The starting design is a 65-residue helical minibinder that lays its second and third helices against bS6, a protein of the small subunit of the bacterial ribosome.

Target: MRHYEIILLIHPDQSEQVPAMLERYKGMIAAGGGKVHRVEDWGRRQLAYLINKLSKAHYLCVNIEADQAVMAELEHAFKFNDAVLRHLTVHKKKAVTGPSAMMKTVEREEFRKASQAGNQTTAPAASPADHAAAPASADRS

Starting binder: NEFEKFKKKFEKEAKKFIKEFRKNLKLDDFEIFTAFIIMLMENDEYDEEYKDEMMEIFLEVLEKQ

On the binder's helix 2, F30 and F33 meet target W42 and M102, while I37, L40 and M41 cover strand residues including I7 and L88. Helix 3 reaches target V90, H91 and A101. Nothing here is measured in a lab: the structures are predicted, and each outcome is judged from the computed interface.

Trial 1 makes the binder mutations D52R+L62N. D52 hydrogen-bonds to target H91, including its backbone, and L62 grazes target M102. The predicted effect on binding is detrimental. The variant has no reliable placement, possibly because arginine cannot accept the hydrogen bonds that aspartate can, though L62N may contribute.

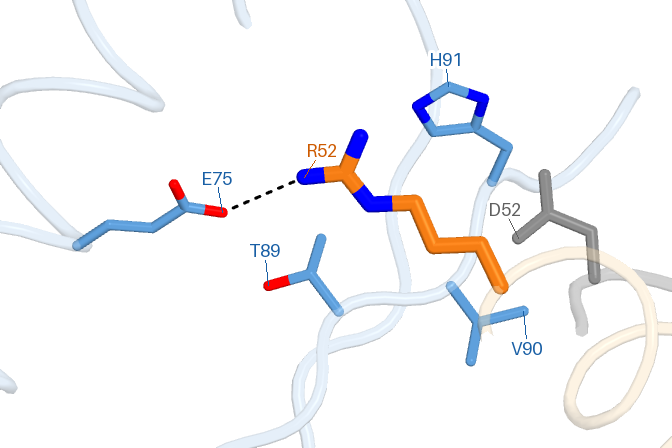
D52R near target V90 and H91, with the old side chain gray, the new one orange and target residues blue. The close-ups each come from a single predicted structure, whose polar contacts are dashed; the discussion ignores those that don't recur across predictions.

Trial 2 tries F30M+M39L. F30 rests against target W42, R45 and M102, and M39 brushes target Y49. Predicted binding drops, and the pose becomes uncertain. Methionine may be a poor substitute for a flat ring here, but the two mutations cannot be separated.

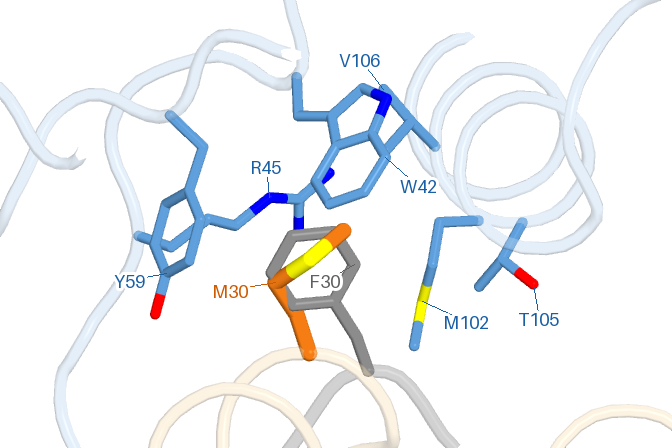
F30M among target W42, R45 and M102.

Trial 3, L27M+F33I, changes a loop residue with no lasting contact and a ring that touches target I7, W42 and M102. The variant shows poorer modelled binding. No dependable complex emerges, and one guess is that isoleucine underfills the ring's space.

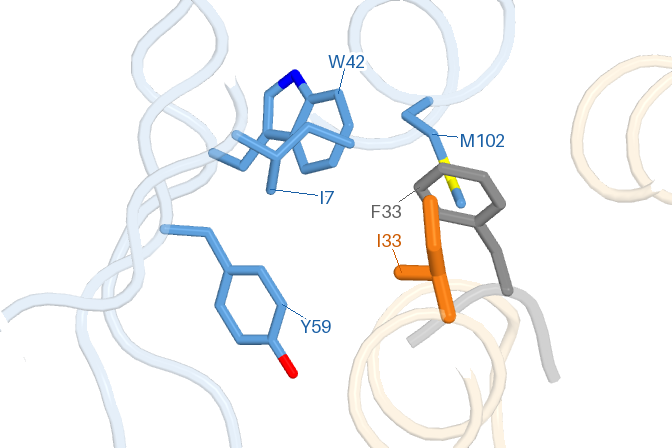
F33I beside target I7, W42 and M102.

Trial 4 is D52Q alone, again at the hydrogen-bond partner of target H91. The outcome is a predicted loss of binding, without a trustworthy pose. Aspartate's short reach or its charge probably matters, since glutamine is polar too.

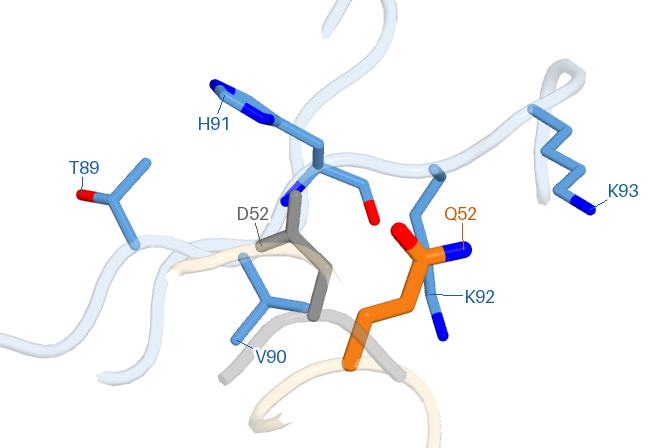
D52Q near target V90, H91 and K92.

Trial 5 introduces E31Q on helix 2, where the glutamate has no consistent target partner. The change greatly increases predicted affinity. Q31 settles against target loop residues L47 and A48, and the binder shifts: L27 reaches target A48, and F30 adds target T105 and V106. Binder T34, I38 and M41 let go of target Y59, Y49 and I7, respectively. A neutral amide is probably easier to bury against this nonpolar loop than a charge. E31Q becomes the running best.

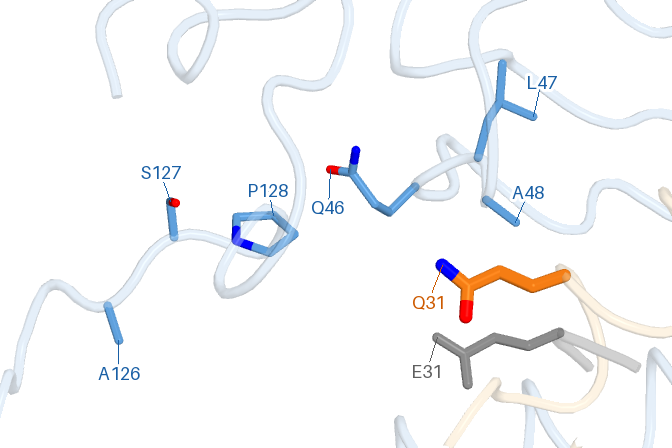
E31Q beside target Q46, L47 and A48.

Trial 6 adds E48S, at a helix 3 residue leaning on target H91. The computed effect is about neutral. Serine still touches H91 and hydrogen-bonds to its backbone, which may make up for the shorter side chain. The mutation is not kept.

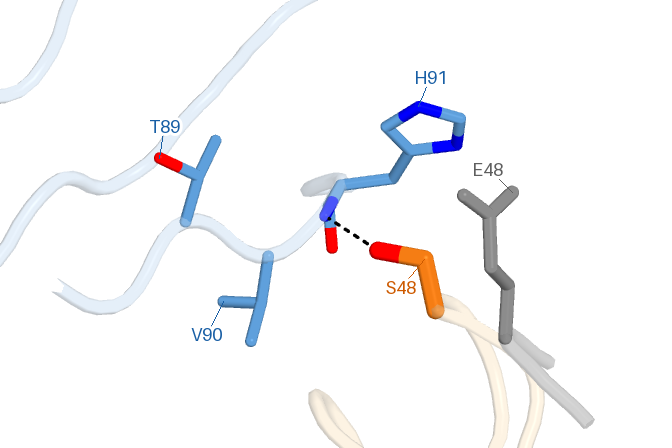
E48S near target T89, V90 and H91.

Trial 7 tests L25K on helix 1, where leucine makes no regular contact with the target. Expected binding drops. Lysine finds no partner either, although binder T34 gains target Y59 and binder I38 gains target Y49 and I51. These contacts do not explain the loss.

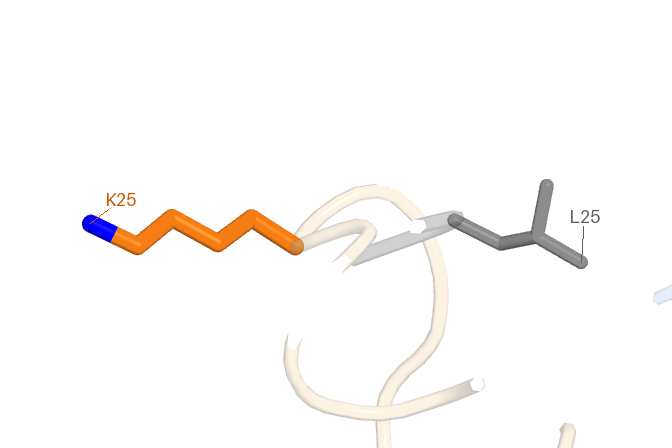
L25K, with the old binder overlaid on the new pose and no target residue close enough to draw.

Trial 8 makes L62E, at the leucine that skims target M102. The variant shows far poorer predicted binding. Glutamate skims M102 too, and binder I38 picks up target I51, so the contacts say little. A charge may be unwelcome beside methionine, or the leucine may support the binder's own fold.

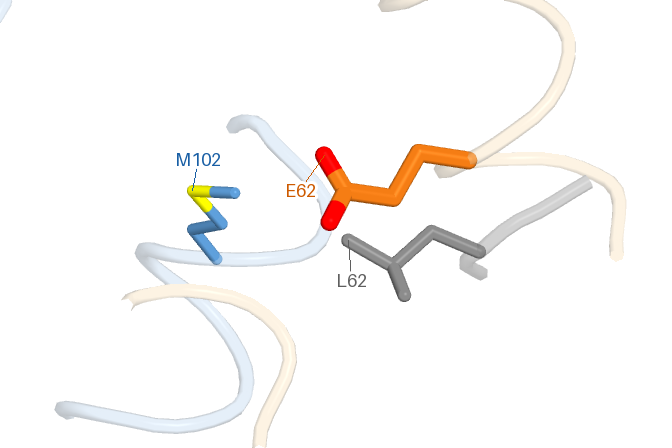
L62E next to target M102.

Trial 9 combines Q31Y+E63L. Q31 lies against target L47 and A48, while E63 touches target A101 and forms a salt bridge with K104. The outcome is a large loss of modelled binding, with no convincing placement. Crowding by tyrosine and removal of the salt bridge are both plausible causes.

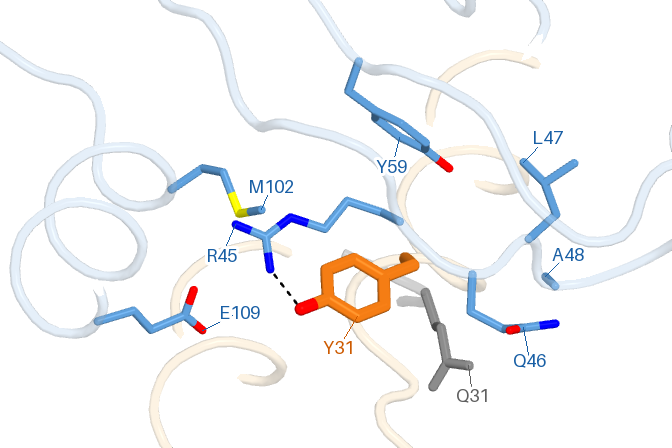
Q31Y near target R45, L47 and A48.

Trial 10, E48Y+D52Y, replaces both acidic residues that engage target H91. The change sharply decreases predicted affinity and leaves the pose unresolved. Bulky rings probably fit this polar site badly, in line with the earlier replacements of D52.

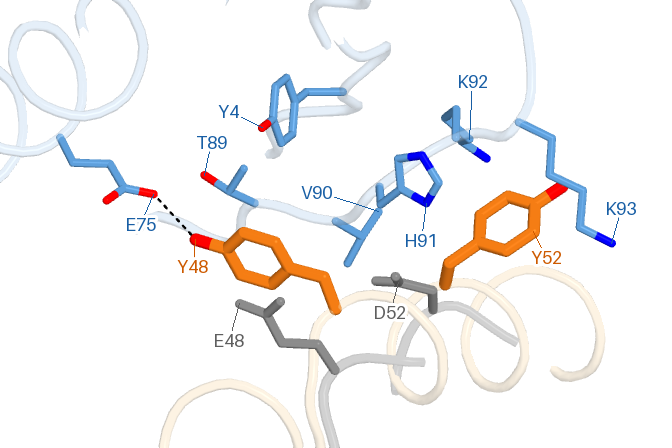
E48Y+D52Y around target V90, H91 and K92.

Trial 11 pairs D29I+I38Q. D29 lightly touches target M102 and T105, and I38 sits against target R86. The predicted effect is detrimental. Yet I29 meets T105, and Q38 lies along target L47, A48 and Y49, hydrogen-bonding to the loop's backbone. Among other shifts, binder L27 and Q31 lose target A48, and binder D28 comes near the like-charged target E109. Those costs may outweigh the new bonds.

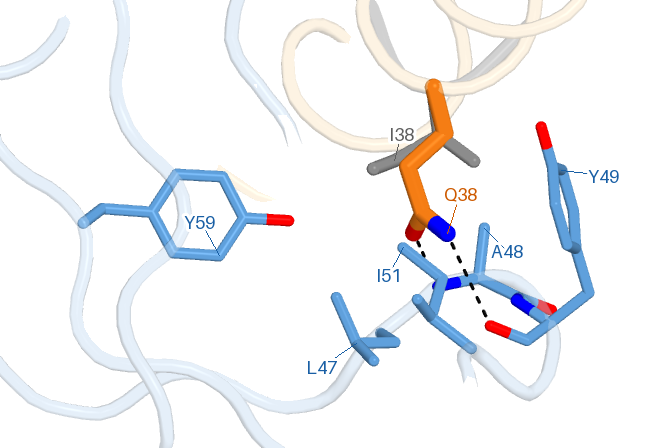
I38Q beside target L47, A48 and Y49, with the old binder overlaid on the new pose.

Trial 12 makes I38M+M41I. I38 contacts target R86, and M41 spans target R86, H87 and L88. Predicted binding rises greatly. M38 keeps R86 and extends to target Y49 and I51, while I41 rests on L88 alone. Flexible methionine may reach further into this largely nonpolar patch as compact isoleucine leaves it room, though neither is tested alone. Both join E31Q in the running best.

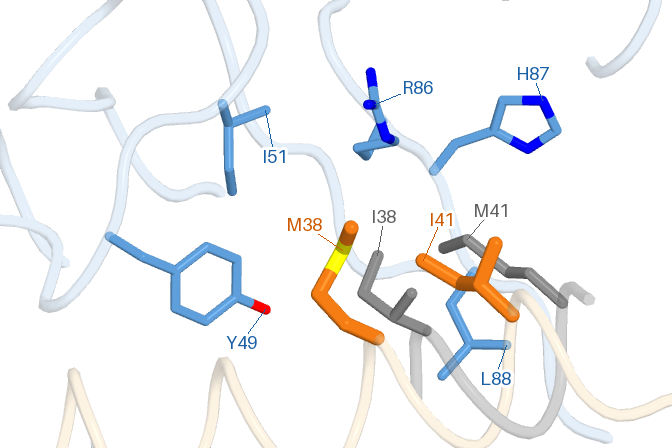
I38M+M41I among target Y49, I51, R86 and L88.

Trial 13 tries E13K+E48S. E13, on helix 1, has no stable target contact, and E48 now hydrogen-bonds to target H91. The variant shows much poorer computed binding. Neither new residue holds on to the target. Losing H91 may matter, but E48S is neutral in trial 6, so E13K or the changed background could be responsible.

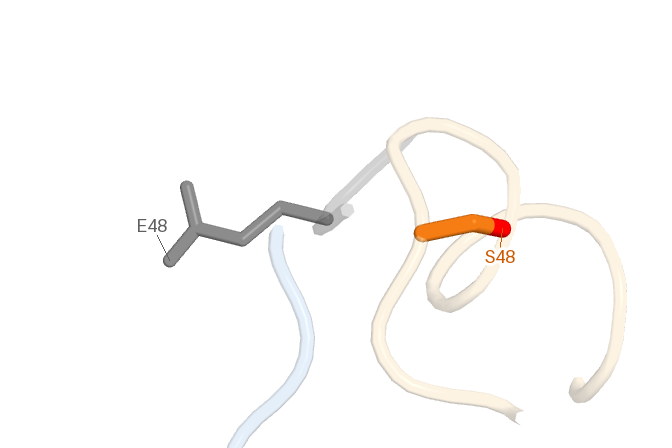
E48S, with the old binder overlaid on the new pose and no target residue within drawing range.

Trial 14 is R22E+F33V. R22 has no persistent target partner, whereas F33 nestles against target I7, W42 and M102. The outcome is a large predicted loss, and the binder cannot be placed with confidence. As in trial 3, shrinking the ring may leave a gap, though the charge reversal could also hurt.

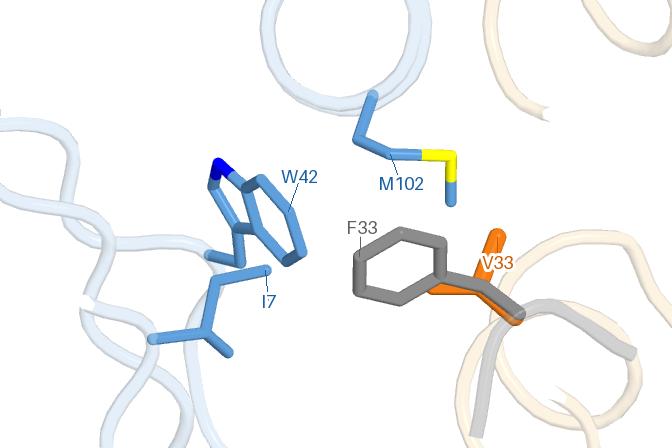
F33V beside target I7, W42 and M102.

Trial 15 introduces M55K, where methionine covers target L88 and V90. The change strongly decreases expected affinity. There is no reliable pose to inspect, but burying a charge against these hydrophobic side chains is likely to be costly.

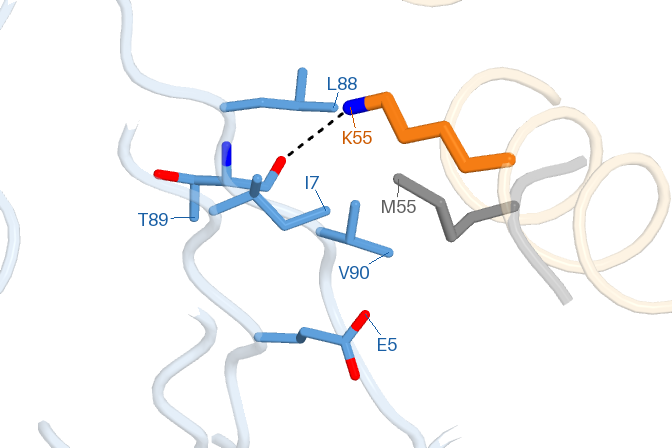
M55K near target I7, L88 and V90.

Trial 16 combines D28W+I41V. Loop residue D28 has no settled contact, and I41 presses on target L88. The predicted effect is strongly detrimental, and the placement is uncertain. Valine may fall short of L88, or tryptophan may disturb the binder's loop.

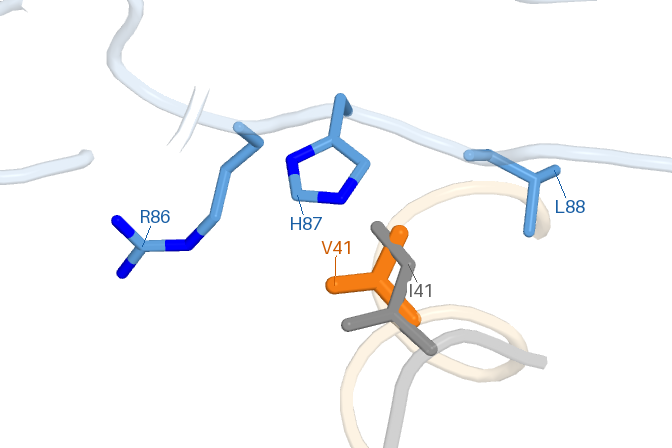
I41V beside target R86, H87 and L88.

The best design overall is therefore E31Q+I38M+M41I, from trial 12. Its interface is confidently modelled, and it is predicted to bind far better than the start.

Final binder: NEFEKFKKKFEKEAKKFIKEFRKNLKLDDFQIFTAFIMMLIENDEYDEEYKDEMMEIFLEVLEKQ

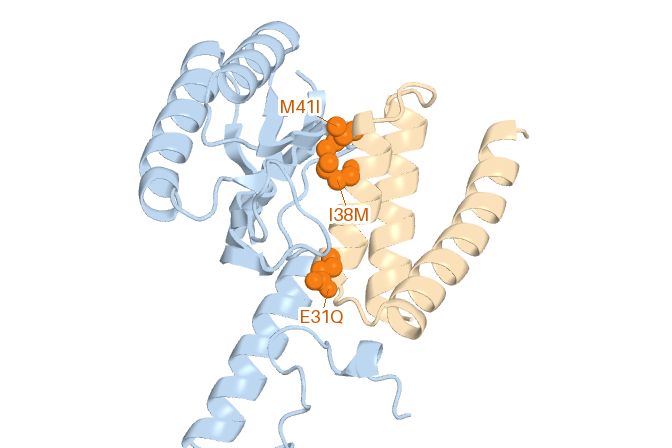
The final complex, with the target pale blue, the binder pale orange and the side chains of E31Q+I38M+M41I as orange spheres.

Against this target, the predictions favor a mostly hydrophobic helix 2. They favor keeping aromatic rings at binder positions 30 and 33, against target W42 and M102, although these are only ever changed alongside other residues. Neutral glutamine at 31 suits target L47 and A48. Methionine at 38, paired with isoleucine at 41, covers target Y49, I51, R86 and L88, and binder I37, L40 and M55 extend the nonpolar surface over target I7, L88 and V90.

Around that core, the favored design keeps polar partners: binder T34 for target Y59, E48 and especially D52 for target H91, and E63 for target K104. The predictions argue against glutamate at binder positions 31 and 62, lysine at 25 and 55, and replacing D52. They also caution against trading nonpolar side chains for extra hydrogen bonds, which need not make a better interface.